# A nanobody against an Aspergillus GXWXG protein

Our target is a GXWXG domain-containing protein from Aspergillus: MAGPEEQFIQLTKATGLVPESTVENVYNQLKPVPPSFLIGKWDGGDIDTGHIGHKLLKDMKWAGKDFRSVDDGDPIMVYDAEGNRVWREDWGHCSLREMVYRGVTSTAMIYDQKPIFDHFRYVTDNMVAGAMDTPKLFGTKGTYYFYLTRRSSSSL

Our starting nanobody, numbered sequentially like the target: QVQLQESGGGLVQPGGSLTLSCAASGYTVFIYAMGWFRQAPGKENEGVAAIRWSSGRTTYADSVKGRFTISRDNAKDTVYLRMNSLKPEDTAIYYCASSFNPNLLDSDNLYWGQGTQVTVSS

Predicted complex (target, then binder):
């Protein structure tokens, strides 16, 4: 039986809708990560469960997140019309802190300017799973699940 | 989804004035910019004016500069287009649009209102 990390990777490769409960079950089994694990630059992706967040982040041209330190990061990097990876300044900066989420203490990213917490779990040394926790923005529409993959090419 | 509701269109004489409004609702925290487009009969859709959501920076088509003013009410998530010195060639359906990204002219990723008719004739 494949472990939850391999199961999560397979969910990221699905070509159609994935039931949100399937993603939730796998995510809840993933191990925590400390804040220092997140330092670096990350490419973003998601798992399409039919959650409205899939379209919203796609329409933003969301590219990923950059963390310079636990006190300073850029939660929303986007692609501009020329394909350059740029910071979306009106979403501000962020910090990383340990937080209990669904009974597990792991790293959360806290937006400086938005009522949103992103909760991370371990997948590989180069990949984390994320759950967007924002009752004020999404209410009862479920959880948006995403992932970050460590950028392996150039330092920016 | 973001929903856009236009109002304020109508019939006006040449040289007259009209103010259009567009109220945004749903996920408005994601809006990067809003603007107005128009389509006259038999013409392609053209951009008229746009405003950056956070900074308030504006842009205008050359054909409307000095006559039209776009503005935003932050508390109501609403943009306005004040149209002065109206000409018959301003007759069109005016569409409100919003964008979640810096490319304001990428029509495939714009959210659109239903449109409001402006007719300039004597």
């Amino acid at each position: 039986m494949a472990g939850p990390e391999e199961q999560f990777i397979q969910l990221t490769k699905a070509t159609g809708l994935v039931p949100e409960s399937t993603v939730e079950n796998v995510y809840n089994q993933l191990k925590p990560v400390p804040p220092s694990f997140l330092i670096g630059k990350w490419d973003g992706g998601d798992i399409d469960t039919g959650h409205i967040g899939h379209k919203l982040l796609k329409d933003m041209k969301w590219a990923g997140k950059d963390f310079r330190s636990v006190d300073d990061g850029d939660p929303i990097m986007v692609y501009d019309a020329e394909g350059n990876r740029v910071w979306r300044e009106d979403w501000g900066h962020c910090s990383l802190r340990e937080m209990v989420y669904r009974g597990v203490t792991s790293t959360a990213m806290i937006y400086d300017q938005k009522p949103i917490f992103d909760h991370f779990r371990y997948v590989t040394d180069n990949m984390v799973a994320g759950a967007m926790d924002t009752p004020k923005l999404f209410g009862t529409k479920g959880t948006y699940y995403f992932y970050l993959t460590r950028r392996s090419s150039s330092s920016l | 989804q973001v929903q856009l509701q236009e109002s304020g269109g109508g019939l006006v004489q040449p040289g007259g004035s009209l103010t259009l409004s567009c109220a945004a609702s749903g996920y408005t925290v994601f809006i990067y910019a809003m603007g107005w487009f128009r389509q006259a009969p038999g013409k392609e859709n053209e951009g008229v004016a746009a405003i950056r959501w956070s900074s308030g920076r504006t842009t205008y088509a050359d054909s409307v500069k000095g006559r039209f003013t776009i503005s935003r009410d932050n508390a109501k998530d609403t943009v306005y287009l004040r149209m002065n010195s109206l000409k018959p060639e301003d007759t069109a359906i005016y569409y409100c649009a919003s964008s979640f990204n810096p490319n304001l002219l990428d029509s495939d990723n714009l959210y659109w209102g239903q449109g409001t008719q402006v007719t300039v004739s004597s």

Every structure and every effect on binding here is computed, not measured.

## V29->F

When V29->F is introduced into the starting design, our first template, the predicted complex is weaker. V29, in CDR1, rests against the target's K114 and L137. With phenylalanine the binder has no reliable placement, so the contacts cannot tell us why. We keep valine.

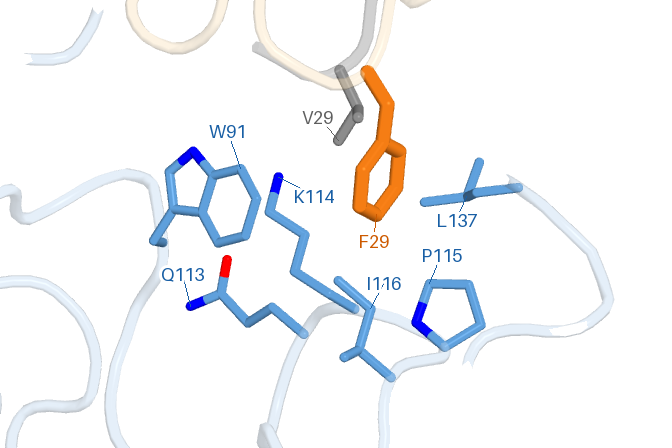
V29->F near the target's W91, K114 and L137, with the old side chain gray, the new one orange and target residues blue. In every panel, a dashed line is a polar contact in that particular model; the discussion ignores those that don't recur across predictions.

## Y32->F and N109->A

Together, Y32->F and N109->A are likely very detrimental to binding, relative to the template. Y32 in CDR1 lies against the target's R88, while N109 in CDR3 only grazes D59 and K61. Both changes remove polar groups, but the mutant's position is uncertain and we cannot blame either alone.

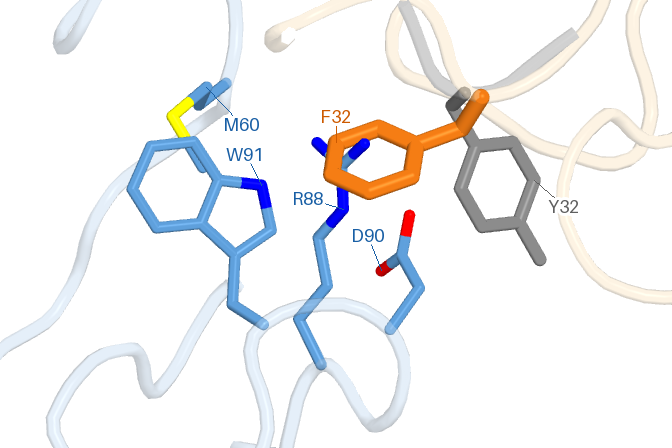
Y32->F, laid onto the earlier design's pose, near the target's M60, R88, D90 and W91.

## F30->L

Engineered into the template, F30->L is predicted to loosen binding greatly. F30 nestles among the target's L56, M60 and W91, and its backbone hydrogen-bonds to R88. The mutant finds no dependable fit. Leucine is also hydrophobic, but perhaps too small for this pocket.

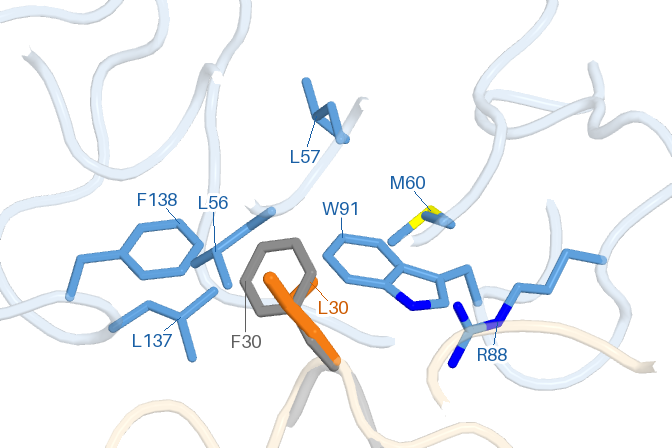
F30->L near the target's L56, M60, R88 and W91.

## I31->S

I31->S renders the binder far less potent in the prediction. I31 hydrogen-bonds to the target's R88 through its backbone, which serine could also do, yet no convincing complex emerges. The contacts don't explain this; isoleucine may help shape CDR1.

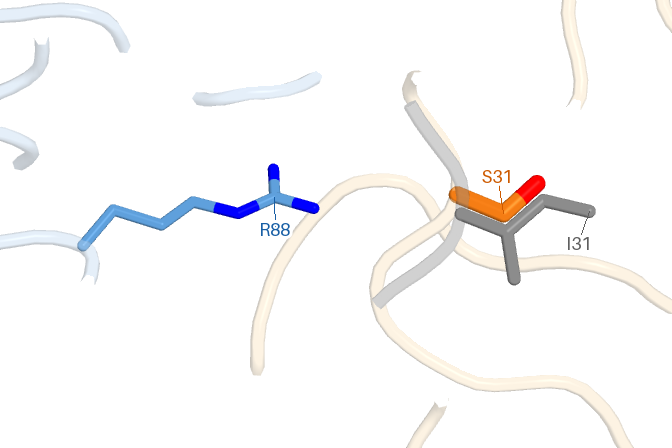
I31->S beside the target's R88.

## F30->Y

When F30->Y is introduced, the modelled complex is much weaker, and its arrangement is uncertain. Tyrosine adds only a hydroxyl to the ring that meets the target's L56, M60 and W91. That suggests a snug pocket with little tolerance for a polar group.

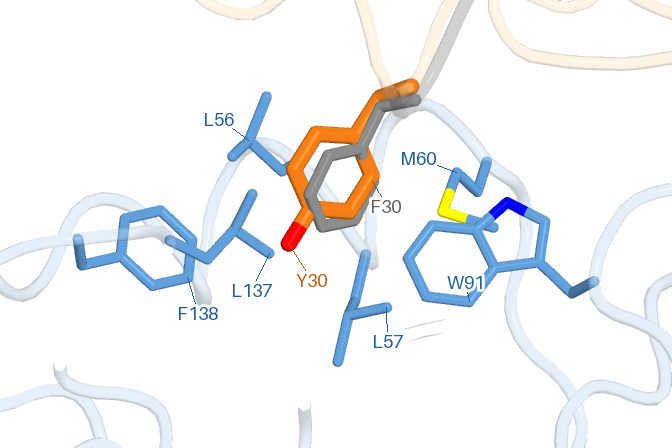
F30->Y near the target's L56, M60, W91 and L137.

## V29->W

V29->W is likely beneficial for binding. Tryptophan keeps valine's contacts with the target's K114 and L137, reaches P115 and I116, and hydrogen-bonds through its backbone to W91. The binder's Y27 also picks up L137. Since phenylalanine fared poorly here, the particular shape of the double ring probably matters more than simply being aromatic. This mutant becomes the template.

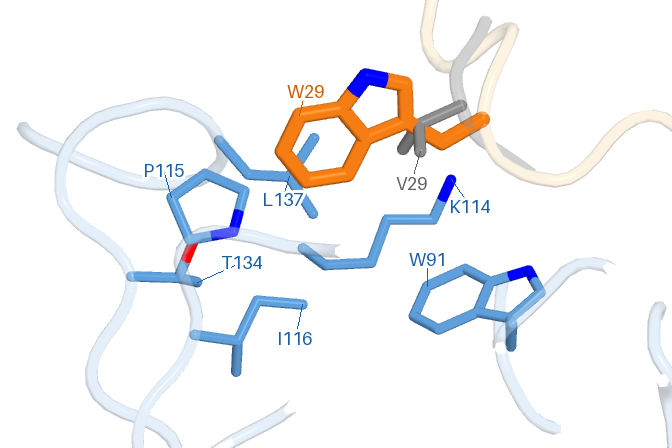
V29->W near the target's W91, K114, P115, I116 and L137.

## F100->L

Engineered into this template, F100->L tightens predicted binding. In CDR3, F100 lies on the target's helical residues L56, D59 and M60. Leucine gives up L56 but keeps the other two, along with the backbone hydrogen bond to R88. The contacts alone don't explain the gain, though a smaller hydrophobic group may sit more comfortably. We carry L100 forward.

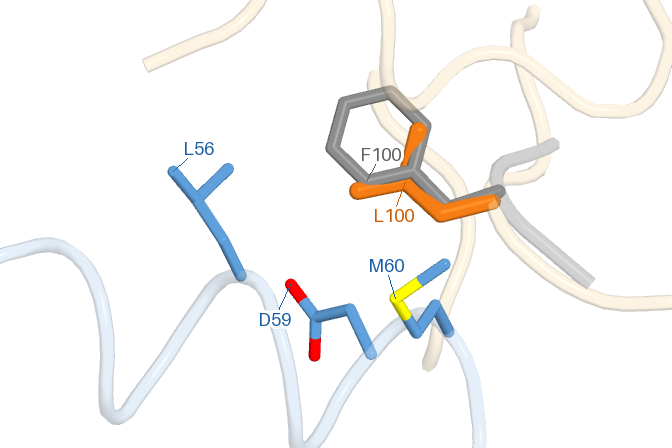
F100->L beside the target's L56, D59 and M60.

## F30->E

F30->E is expected to render the binder far less potent. By now F30 touches the target's L57 and L137 as well as L56, M60 and W91. With glutamate, the binder cannot be placed with confidence. Burying a charge among these nonpolar side chains is probably costly, so F30 stays.

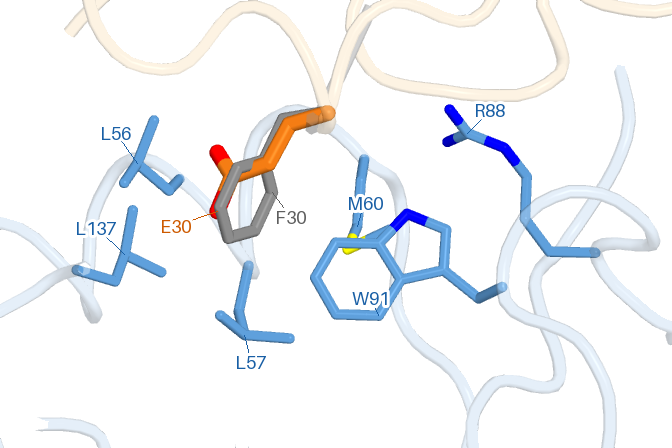
F30->E, laid onto the earlier design's pose, near the target's L56, L57, M60, W91 and L137.

## W29->F

When W29->F is introduced, the predicted complex is much weaker. Phenylalanine touches the target's W91, K114 and L137, but loses P115, I116 and the backbone hydrogen bond to W91. CDR3 adjusts too: N101 trades its bond to the backbone of D59 for bonds to those of M60 and Y79, and P102 leaves D80. A single ring seems unable to span the surface that tryptophan covers.

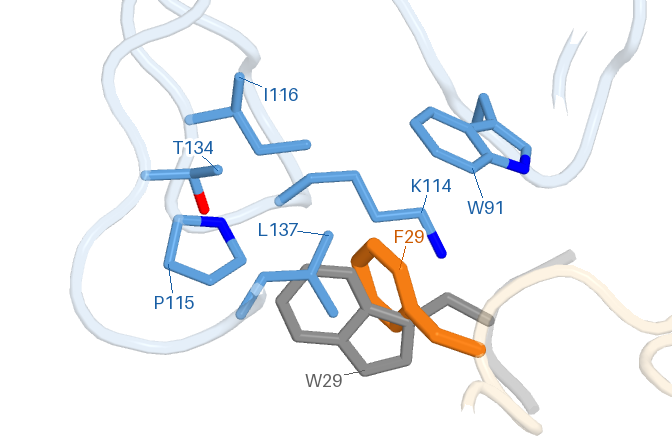
W29->F near the target's W91, K114, P115, I116 and L137.

## W29->K and Y32->D

W29->K with Y32->D is likely very detrimental to binding. We give up the rings that lie on the target's K114 to I116 stretch and on R88, and no trustworthy fit remains. Lysine might be repelled by K114, while aspartate could in principle pair with R88, but we cannot separate their effects.

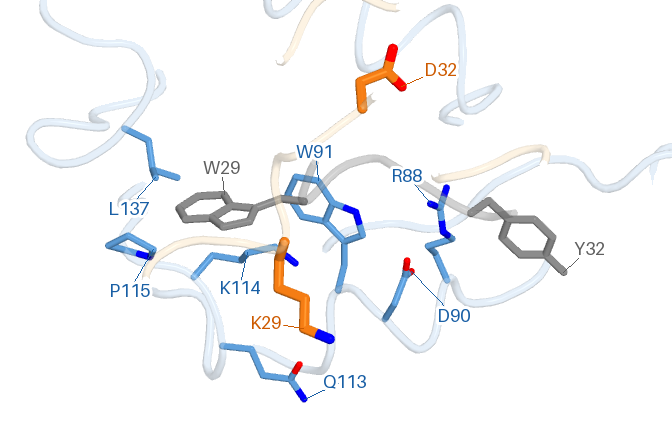
W29->K and Y32->D near the target's R88, W91, K114 and L137.

## L100->R

Engineered into the template, L100->R loosens modelled binding. Arginine forms a salt bridge with the target's D59, but loses M60 and the backbone hydrogen bond to R88. The binder's Y111 also stops packing against D59. The new charge pair apparently cannot repay those losses, and we keep leucine.

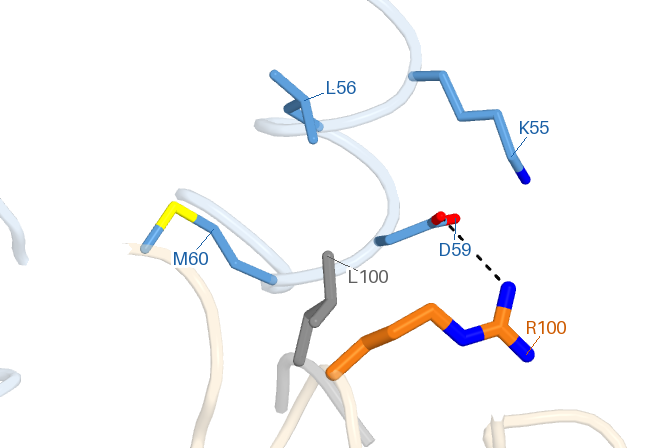
L100->R near the target's K55, L56, D59 and M60.

## N101->T

N101->T renders the binder less potent, by prediction. Both residues touch the target's M60 and K61, but only asparagine hydrogen-bonds to the backbone of D59. Next door, the binder's P102 loses V78 and D80. Threonine may be too short to make the bond that steadies this part of CDR3.

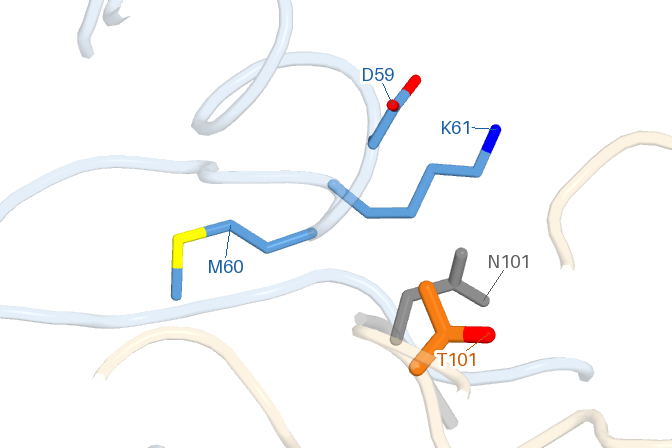
N101->T beside the target's D59, M60 and K61.

## P102->V and L104->G

When P102->V and L104->G are introduced together, the predicted complex is tighter. Valine meets the same target strand residues as proline, V78 and D80, and position 104 makes no lasting contact before or after. The gains lie elsewhere: the binder's N103 hydrogen-bonds to the backbone of A81, and W29 reaches K136. Removing proline and adding glycine may let CDR3 settle better, though neither can take the credit alone. Both enter the template.

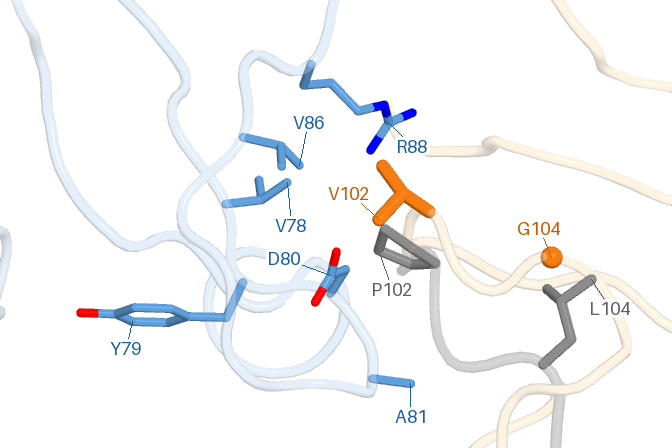
P102->V and L104->G near the target's V78, D80 and A81.

## F30->L and V102->K

F30->L with V102->K is likely very detrimental to binding. L30 keeps the target's L56, M60 and W91 but loses L57 and L137. K102 trades D80 for V86, a hydrogen bond to the backbone of W87 and a salt bridge with E89. Meanwhile, the binder's W29 packs against W91 and F138 but loses K114 and its hydrogen bond to W91, and Y27 leaves L137. F30->L alone fared badly earlier, so it is a plausible cause, while lysine's own effect remains unknown.

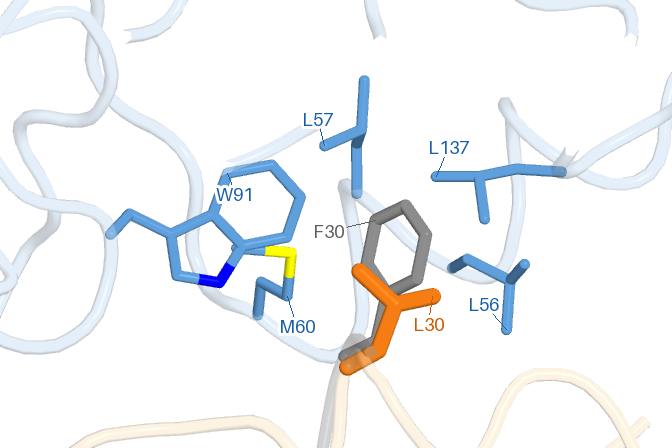
F30->L near the target's L56, L57, M60, W91 and L137.

## Y111->K

Engineered into the template, Y111->K leaves predicted binding about the same. In CDR3, Y111 lies against the target's K55 and D59 and hydrogen-bonds to D59. Lysine forms a salt bridge with D59 but sits near the positive K55, and these effects may cancel. The binder's R52 also pairs with E89. With no clear gain, tyrosine stays.

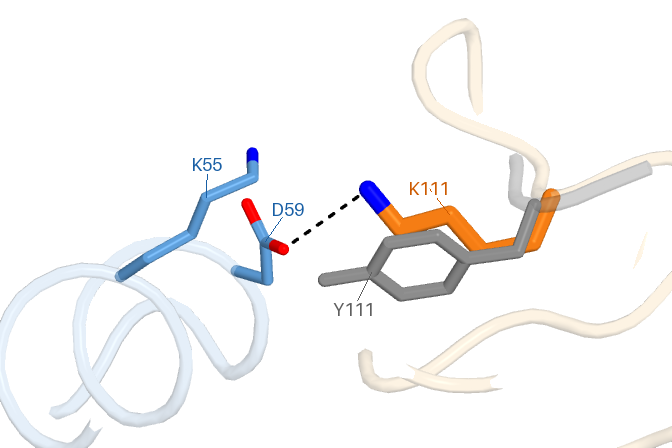
Y111->K beside the target's K55 and D59.

## Y27->W and V102->Y

Y27->W with V102->Y is expected to render the binder far less potent. W27 keeps the target's I52, L56, L137 and F138 and adds K141, while Y102 adds V86 to V78 and D80. But the binder's W29 loses K136, and N101 loses M60 and its bond to the backbone of D59. The extra bulk may displace these neighbours, though we cannot say which change is responsible.

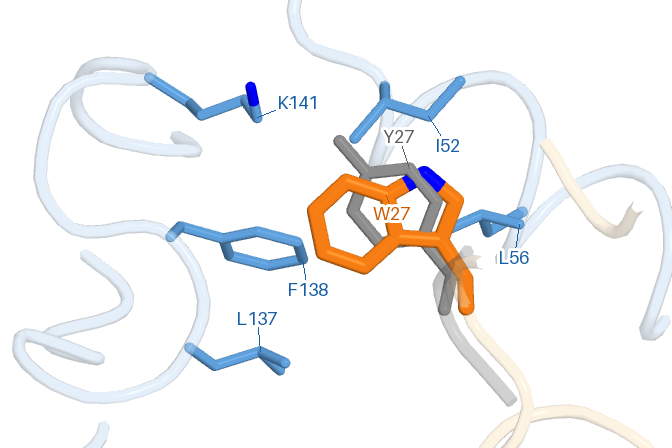
Y27->W near the target's I52, L56, L137, F138 and K141.

## What this target wants

The best design carries V29->W, F100->L, P102->V and L104->G. It is predicted to bind far better than the start, with a confidently modelled interface.

Its sequence is: QVQLQESGGGLVQPGGSLTLSCAASGYTWFIYAMGWFRQAPGKENEGVAAIRWSSGRTTYADSVKGRFTISRDNAKDTVYLRMNSLKPEDTAIYYCASSLNVNGLDSDNLYWGQGTQVTVSS

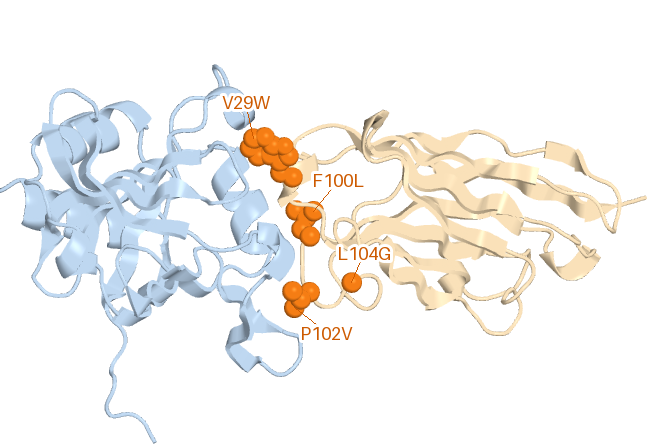
The final complex, with the target pale blue, the binder pale orange and the changed side chains as orange spheres.

The predictions favor an aromatic CDR1. Keep phenylalanine at 30, in the target's hydrophobic pocket of L56, L57, M60, W91 and L137, and avoid leucine, tyrosine or glutamate there. Position 29 prefers tryptophan, spanning K114 to I116, K136 and L137; phenylalanine is a poor substitute. Y27 covers I52, L56, L137 and F138, while I31 and Y32 meet R88. Retain all three, although only I31 was changed alone.

In CDR3, the predictions favor leucine at 100 against the target's M60, asparagine at 101 bonding to the backbone of D59, and the pairing of valine at 102 with glycine at 104. Position 111 accepts tyrosine or lysine beside D59. Above all, avoid buying a salt bridge or extra bulk at the cost of existing hydrophobic packing and backbone hydrogen bonds.